The starting design is a 118-residue nanobody that sits against the strands and a short helical stretch of its target, a bacterial Pleckstrin homology domain-containing protein from Eubacteriales. All structures and binding outcomes here are computed, not measured.

Target sequence: MSFLDKLGFRKDKPPKDPNSPKFKRFMAERLHEKHVRYVLERDEKGEDRIIAREGFIHVSNDELAIICGGVVVFRTVVLNMEAWEFMSLEGATISGFDLDKGKIRTVMAYYKYYRK

Starting nanobody: EVQLLESGGGEVQPGGSLRLSCAASGFTFSSYGMHWYRQAPGKQREWVSTIYPNGVTYYAESVKGRFTISRDNAKNTLYLQMSSLRAEDTAVYYCARRNPPDLANLVWGQGTLVTVKP

Modelled complex:
């Protein structure tokens, strides 16, 4: 299923320190190939806006990208990002320096398909 | 409780320098990415610079080459060395940390005012 599973990692326990490289890689693996119904971005006033619809998350070469309709809407370095799944498990918040936009961005990706 | 306390602001001439500090408490400082933001009068808050625990830094294009972010984990202190200051750098400067599990929210300090005389 995931590239970590292909390497023989069977444990589903997240690493203890959410700021550690191991945790960031764990989150990248968890997010890889997730289908995304829509992506929101929170502005400086705290308002969430939909910035893209219908896409997926792709992780390759220590980079995470969210691609919607063939367009990269967010791209960051895994080891320099922060990511957390919602308590509902319906999506995740990802924050990092966007390699294309040249600034820190925080986006919320909502999964198209989800189960606990 | 997480607390962030900025200091070091003041008045400065164009071309001058200031060093801002942010004293942090209530969390494991060395484990978090730390950010500087600023807000000019009548404008929206904007991102200035970020430093991550692994030492990687990023800067907004408007400050690149003039500002340097750094941290001293032994003193739980974040710094912003500002040089070649311009009138457009006049703003209240805030240090900030992400607030998991809601990473879209930031924890802010009270801010420190930097005024660059016209």
């Amino acid at each position: 299923m995931s590239f970590l599973d292909k390497l023989g990692f069977r444990k589903d326990k997240p690493p203890k320190d959410p700021n550690s490289p191991k945790f960031k890689r764990f989150m990248a693996e968890r997010l890889h190939e997730k289908h995304v119904r829509y992506v929101l971005e929170r502005d400086e006033k705290g308002e969430d806006r939909i910035i893209a619809r219908e896409g997926f998350i792709h992780v390759s070469n220590d980079e995470l990208a969210i691609i919607c309709g063939g367009v990269v809407v967010f791209r960051t370095v895994v080891l320099n990002m922060e990511a957390w799944e919602f308590m509902s498990l319906e999506g995740a918040t990802i924050s990092g320096f966007d390699l294309d936009k040249g600034k820190i961005r925080t986006v919320m990706a909502y999964y198209k398909y989800y189960r606990k | 409780e997480v607390q962030l306390l900025e200091s070091g602001g003041g008045e400065v001439q164009p071309g001058g320098s200031l060093r801002l500090s942010c004293a942090a408490s209530g969390f494991t400082f060395s484990s978090y990415g730390m950010h500087w933001y600023r807000q000019a009068p009548g404008k929206q808050r904007e991102w200035v610079s970020t430093i991550y625990p692994n030492g990687v830094t990023y800067y907004a294009e408007s400050v690149k080459g003039r500002f340097t972010i750094s941290r001293d984990n032994a003193k739980n202190t974040l710094y912003l060395q500002m040089s070649s200051l311009r009138a457009e750098d006049t703003a209240v400067y805030y240090c900030a940390r992400r607030n998991p599990p809601d990473l879209a929210n930031l924890v802010w300090g009270q801010g420190t005012l930097v005024t660059v005389k016209p």

Residues are numbered sequentially along each chain, not by an antibody convention. From the binder's CDR2, Tyr52, Asn54, Val56 and Tyr58 gather around target Asn80. Binder Thr50 rests on target Ile104, and framework Trp47 lies against target Phe97, Lys103 and Ile104. From CDR3, Arg98 touches target Glu82 and hydrogen-bonds to Ser95 and Thr106, while binder Pro100 and Leu103 meet target Trp84.

The first variant carries Leu103His in CDR3, replacing a leucine that lies against target Glu82, Ala83, Trp84 and Thr93. It is a better predicted binder and becomes the parent, the design on which further mutations are made. The histidine keeps only the Trp84 contact, and binder Tyr37 now reaches target Glu44. A flat, polar ring may suit the tryptophan and its acidic neighbour better than leucine does.

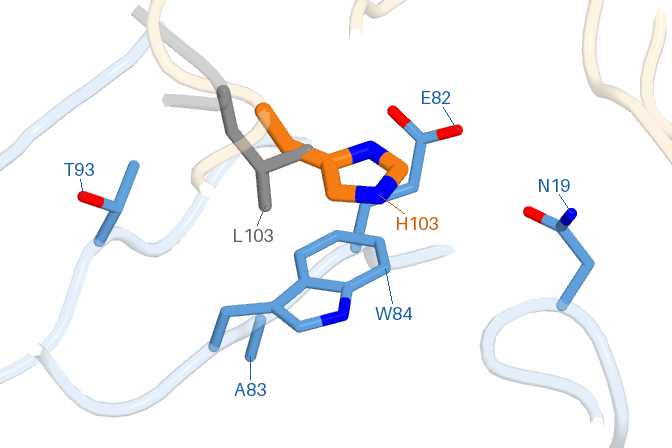
Leu103His beside target Glu82, Ala83, Trp84 and Thr93, with the old side chain gray, the new one orange and target residues blue. Throughout, dashed lines are the polar contacts of just the one model drawn; a bond that most other predictions lack is treated as absent in the text.

Tyr58His alters a CDR2 tyrosine that hydrogen-bonds to target Asn80 and leans on Phe97. The variant ranks worse and is dropped. It has no reliable pose to inspect, but the shorter histidine may struggle to span those partners.

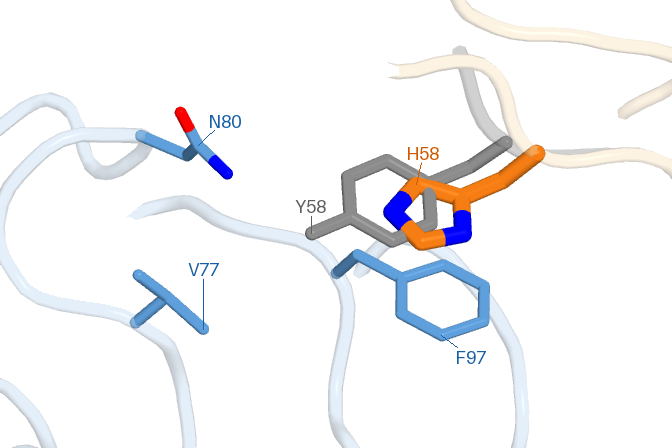
Tyr58His with target Val77, Asn80 and Phe97.

Tyr32Phe and Asp102Leu come together. In CDR1, Tyr32 rests on target Asn19, while Asp102 in CDR3 only grazes target Trp84 and Thr93. The pair is predicted to weaken binding, so the parent stays. Both mutations remove polar groups, but the binder's placement is uncertain and neither can be singled out.

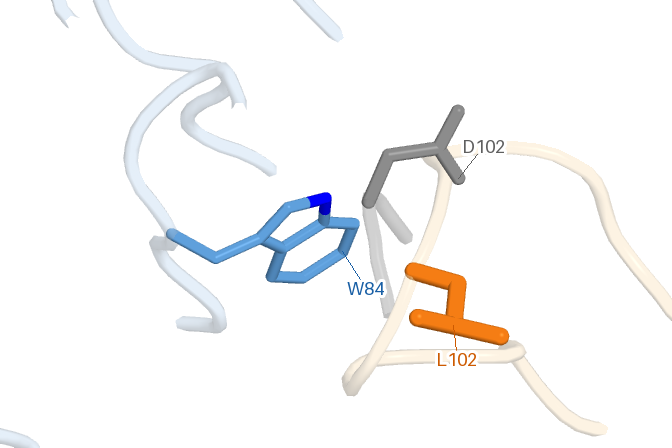
Asp102Leu near target Trp84.

The next variant combines Tyr52Thr and Tyr59Gln in CDR2 with His103Trp in CDR3. Tyr52 lies against target Asn80 and hydrogen-bonds to its backbone, Tyr59 brushes target Gly102, and His103 contacts target Trp84. This is a far poorer predicted binder and is discarded. No dependable pose emerges; losing the ring at 52 and enlarging the one at 103 are both plausible costs.

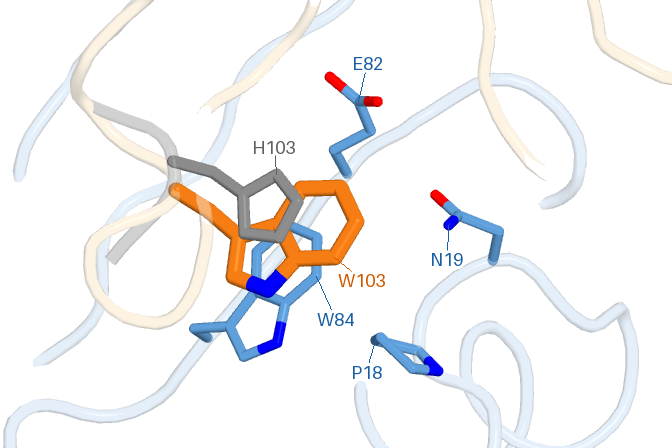
His103Trp, overlaid on the parent's pose, near target Asn19, Glu82 and Trp84.

Tyr58Arg returns to the tyrosine that bridges target Asn80 and Phe97. The modelled interaction gets much weaker, and the parent keeps its tyrosine. The arginine's contacts cannot be assigned. In this parent's CDR2, a flexible, charged chain apparently cannot replace the ring and its hydroxyl.

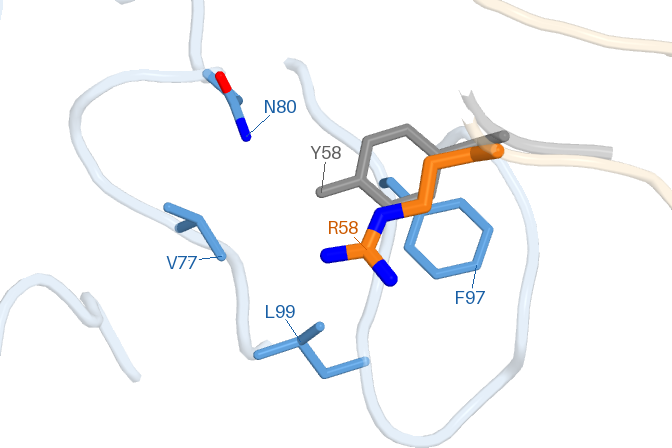
Tyr58Arg with target Val77, Asn80, Phe97 and Leu99.

Thr50Trp and Ala104Thr enlarge two small residues: Thr50 in CDR2, against target Ile104, and Ala104 in CDR3, against target Arg42. The variant ranks far worse and is set aside. Its pose is unresolved. Tryptophan may be too bulky for the space beside target Ile104, although the other mutation could contribute.

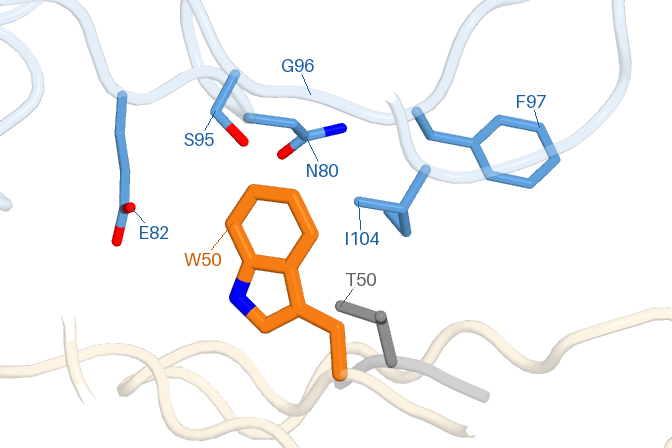
Thr50Trp among target Asn80, Glu82, Phe97 and Ile104.

Gly33Ala in CDR1 is then combined with Tyr52Phe and Tyr58Arg. Gly33 scarcely reaches target Glu82, and both tyrosines hydrogen-bond to target Asn80. Together the mutations are predicted to strengthen binding, and all three pass into the parent. Those hydrogen bonds disappear, but Phe52 still lies against target Asn80 and Arg58 against target Phe97, while Ala33 remains marginal. Binder Ser31 and His35 gain contacts with target Asn19 and Ile104, respectively, and binder Tyr37 leaves target Glu44. Since Tyr58Arg alone ranks far worse, its effect appears to depend on the residue at 33, at 52 or both.

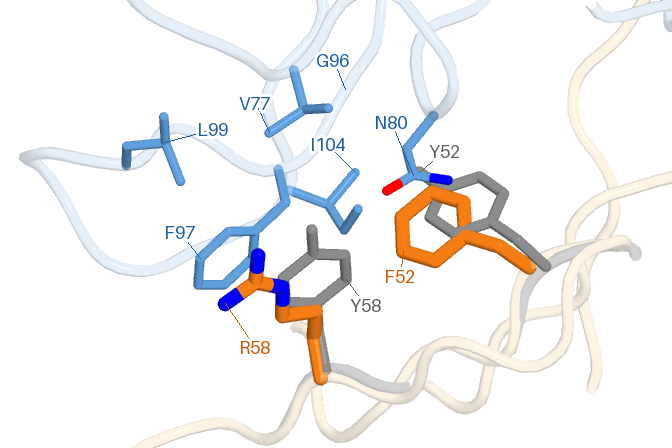
Tyr52Phe and Tyr58Arg with target Asn80, Phe97 and Ile104.

His35Trp, Asn54Ser and Val56Thr span CDR1 and CDR2. His35 touches target Ile104, Asn54 hydrogen-bonds to target Asn80, and Val56 just skims that same asparagine. Predicted binding is much weaker, leaving the parent unchanged. Without a trustworthy pose, crowding at 35 and a lost hydrogen bond at 54 remain possibilities only.

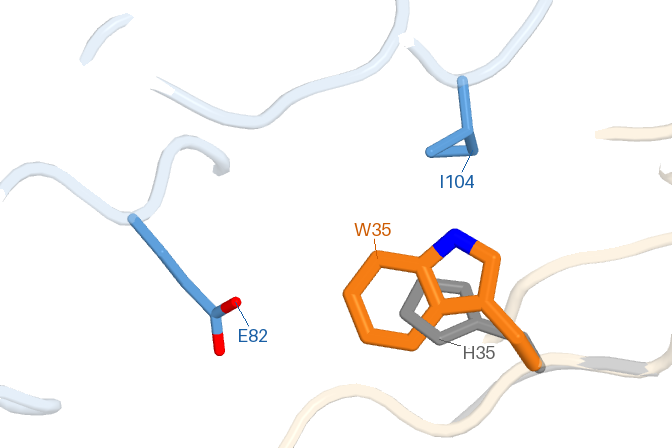
His35Trp, superimposed on the parent's pose, with target Glu82 and Ile104.

Another variant joins Ala33Arg to Asp102Glu and Ala104Asn. Ala33 lightly touches target Glu82, Asp102 brushes target Glu85, Phe86 and Met87, and Ala104 sits against target Arg42, Thr106 and Met108. It ranks far worse and is not kept. The binder cannot be placed with confidence. Arginine near a glutamate might seem attractive, but a salt bridge needs room, which position 33 may lack.

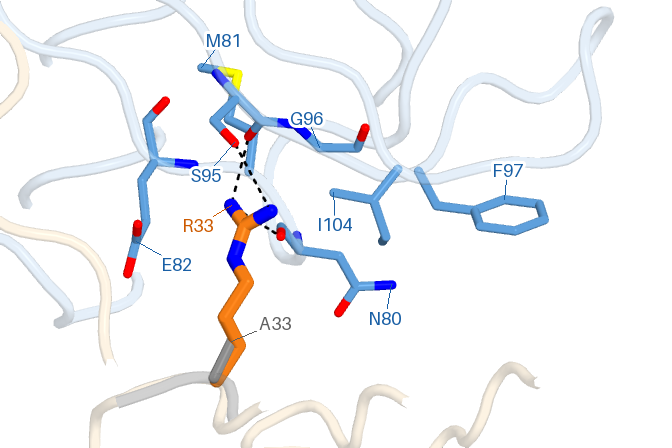
Ala33Arg among target Asn80, Glu82, Ser95 and Ile104.

Phe52Thr, made alone, removes the ring that covers target Asn80. The result is a far poorer predicted binder, so phenylalanine stays. Although no clear pose results, the loss traces to this position, and a short, branched side chain probably cannot supply the ring's broad contact surface.

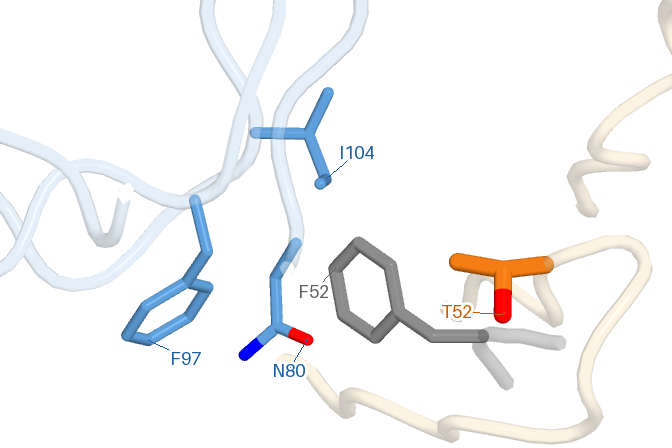
Phe52Thr with target Asn80, Phe97 and Ile104.

Thr50Tyr and Pro101Ile change the threonine beside target Ile104 and a CDR3 proline that rests on target Trp84. The modelled interaction becomes far weaker, and neither is retained. The new contacts are unknown. As with tryptophan, a large ring at 50 may crowd the interface, while replacing proline could also loosen the loop.

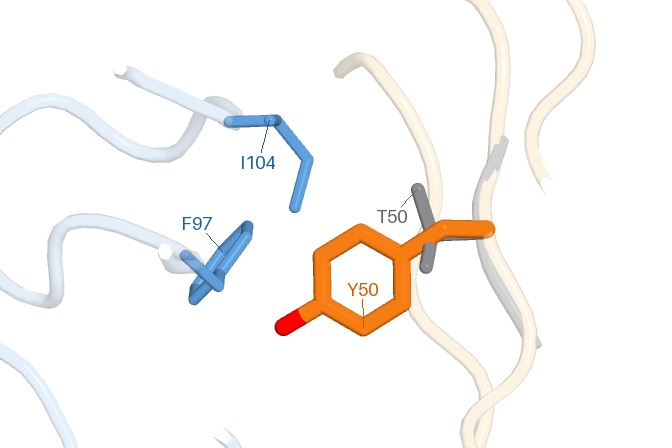
Thr50Tyr, placed on the parent's pose, beside target Phe97 and Ile104.

Phe52Tyr restores a hydroxyl to the ring against target Asn80, and its companion Ala104Gly removes the methyl group that meets target Arg42, Thr106 and Met108. This variant ranks far worse and is dropped. Its pose is uncertain, but glycine sacrifices packing and adds flexibility. The variant also recreates the Tyr52 and Arg58 pairing that fared badly earlier, so either mutation could be responsible.

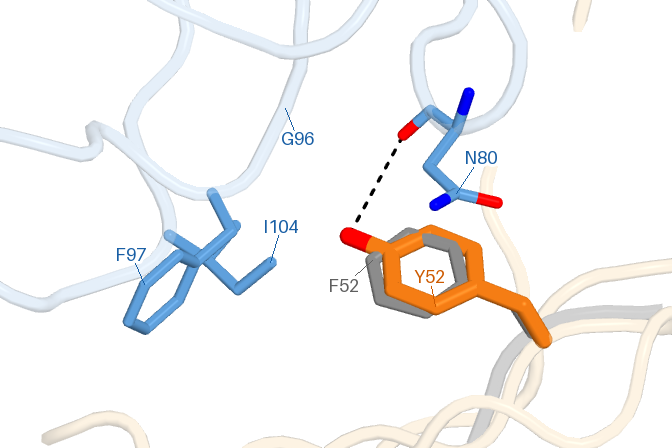
Phe52Tyr near target Asn80, Gly96, Phe97 and Ile104.

Arg98Trp replaces the CDR3 arginine that lies along target Glu82 and Ser95 and hydrogen-bonds to Ser95 and Thr106. The mutation is predicted to weaken binding, and arginine is retained. Tryptophan fits against target Glu82, Thr93 and Ser95 but loses the hydrogen bonds. This acidic, hydroxyl-rich patch seems to prefer a positively charged donor to aromatic bulk.

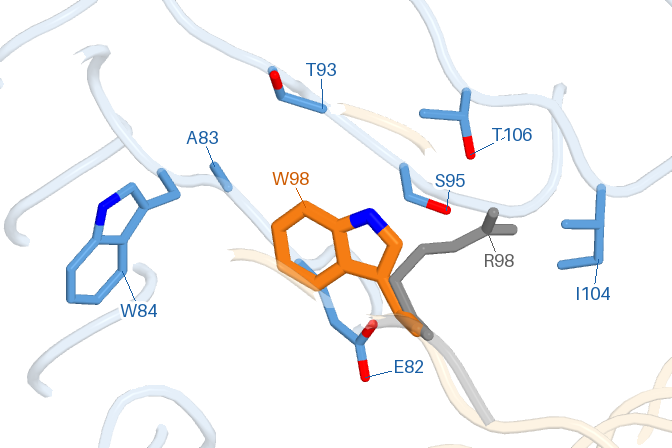
Arg98Trp with target Glu82, Thr93, Ser95 and Thr106.

Phe29Val shrinks a CDR1 residue that has no persistent contact with the target. The variant ranks better and becomes the parent. Valine makes no lasting contact either, and binder Ser31 eases away from target Asn19. The contacts do not explain the gain, though an indirect effect on loop shape is possible.

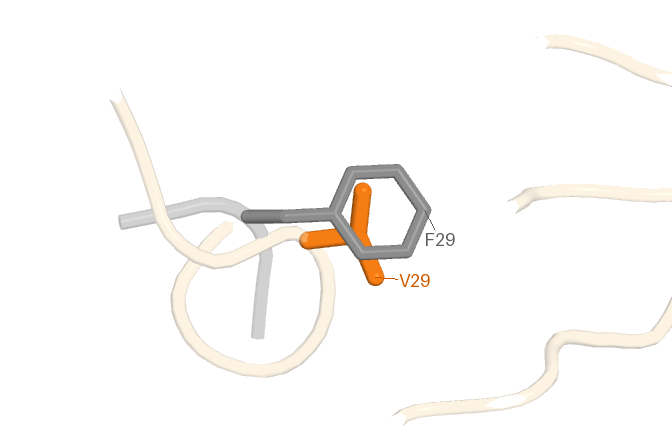
Phe29Val, with no target residue near enough to be drawn.

Ser31Thr adds a methyl group to a CDR1 residue that now only grazes target Asn19. Predicted binding is essentially unchanged, and the parent keeps serine. Threonine touches Asn19 just as lightly, suggesting that the extra methyl has little to do at this edge of the interface.

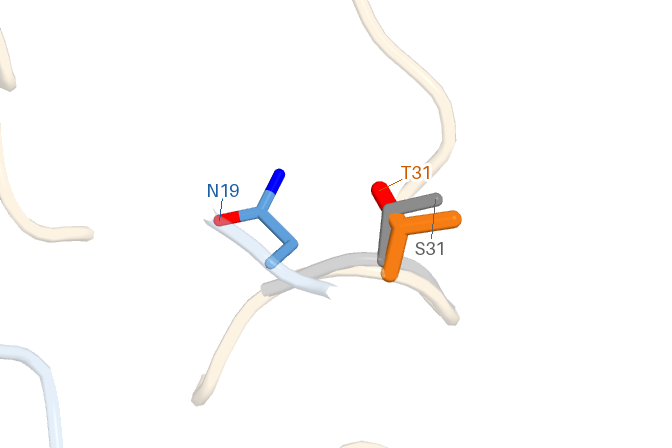
Ser31Thr beside target Asn19.

Tyr32Ile and Arg58Ser replace the residues resting on target Asn19 and Phe97, respectively. The variant is a much poorer predicted binder and is discarded. No reliable pose is available. Both side chains become shorter and may fall short of their partners, but their effects cannot be separated.

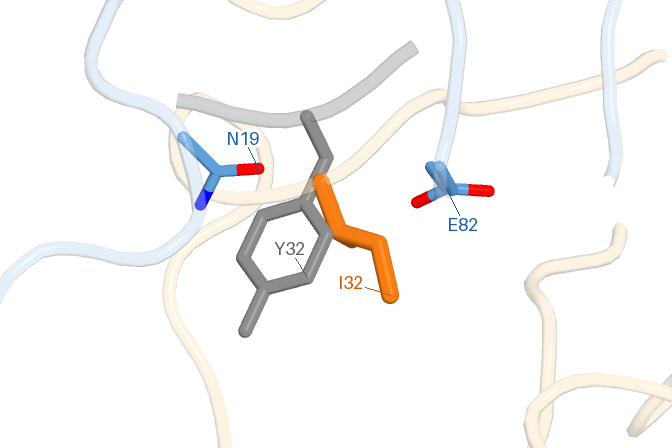
Tyr32Ile with target Asn19 and Glu82.

Thr50Pro and Phe52Ser both fall in CDR2, where the old residues share target Ile104 and Phe52 also covers target Asn80. The modelled interaction gets far weaker, so the parent stands. The complex is poorly defined. Serine removes the ring at 52, as threonine did, and proline may additionally distort the backbone.

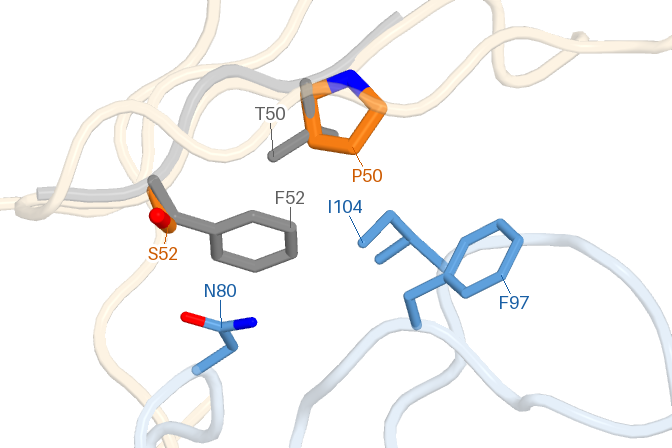
Phe52Ser and Thr50Pro, overlaid on the parent's pose, with target Asn80, Phe97 and Ile104.

Pro101Tyr and Ala104Leu both fall in CDR3. In this parent, Pro101 has no lasting target contact, whereas Ala104 meets target Arg42 and Met108. The pair is predicted to strengthen binding and is kept. Tyr101 makes no consistent contact, and Leu104 keeps the alanine's partners. Binder Asp102 loses a salt bridge to target Arg42, and binder His103 loses contact with target Thr93. Leucine may fill the space by the methionine and the arginine's aliphatic stem more fully, but a loop change from Pro101Tyr could matter too.

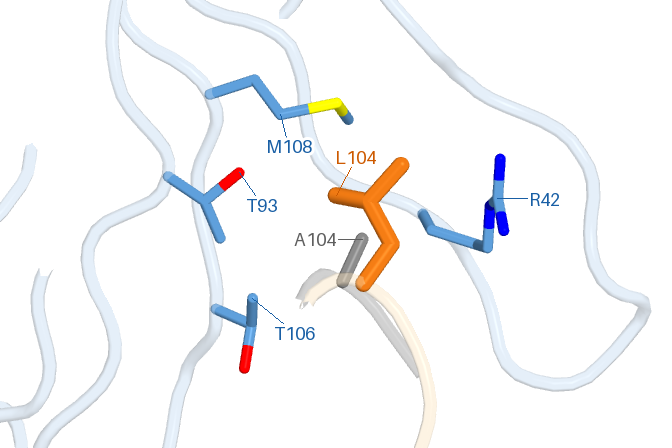
Ala104Leu with target Arg42, Thr93, Thr106 and Met108.

This last variant is the best overall. It carries Phe29Val, Gly33Ala, Tyr52Phe, Tyr58Arg, Pro101Tyr, Leu103His and Ala104Leu, ranks far better than the starting design, and has a confidently predicted interface.

Final nanobody: EVQLLESGGGEVQPGGSLRLSCAASGFTVSSYAMHWYRQAPGKQREWVSTIFPNGVTRYAESVKGRFTISRDNAKNTLYLQMSSLRAEDTAVYYCARRNPYDHLNLVWGQGTLVTVKP

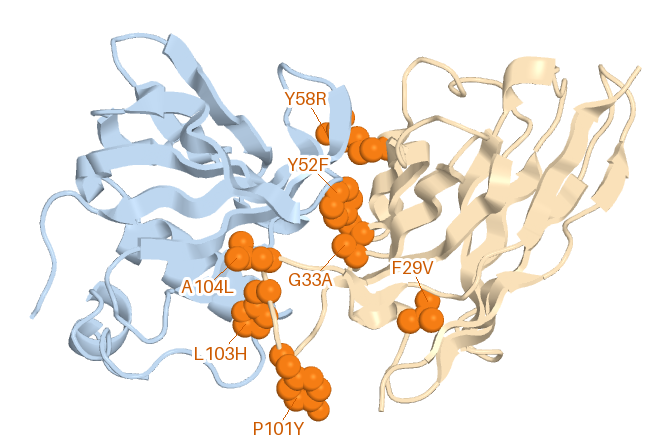
The whole final complex, with the target pale blue, the binder pale orange and side chains that differ from the start as orange spheres.

Against this target, the predictions favor a binder that covers target Phe97 and Ile104 closely, here with His35, Trp47, Thr50, Phe52 and Arg58. Binder position 52 does best with an aromatic ring against target Asn80, alongside a hydrogen bond from binder Asn54. Arginine at 58 is favored only in the company of Ala33 and Phe52, so these residues are best treated as a set. Elsewhere, binder Tyr32 rests on target Asn19 and framework Gln44 on target Glu44.

In CDR3, the predictions favor arginine at 98, which in the final model forms a salt bridge with target Glu82 and hydrogen-bonds to Ser95 and Thr106. They also favor histidine at 103, which both lies against and hydrogen-bonds to target Trp84, and a nonpolar side chain at 104 facing target Arg42 and Met108, with leucine tested only alongside Tyr101.

The clearest changes to avoid are a small polar residue at binder position 52, tryptophan at 98, and histidine or arginine at 58 without accompanying mutations. Bulky residues at 33, 35 and 50 also appear unfavorable, although that evidence comes only from combined mutations.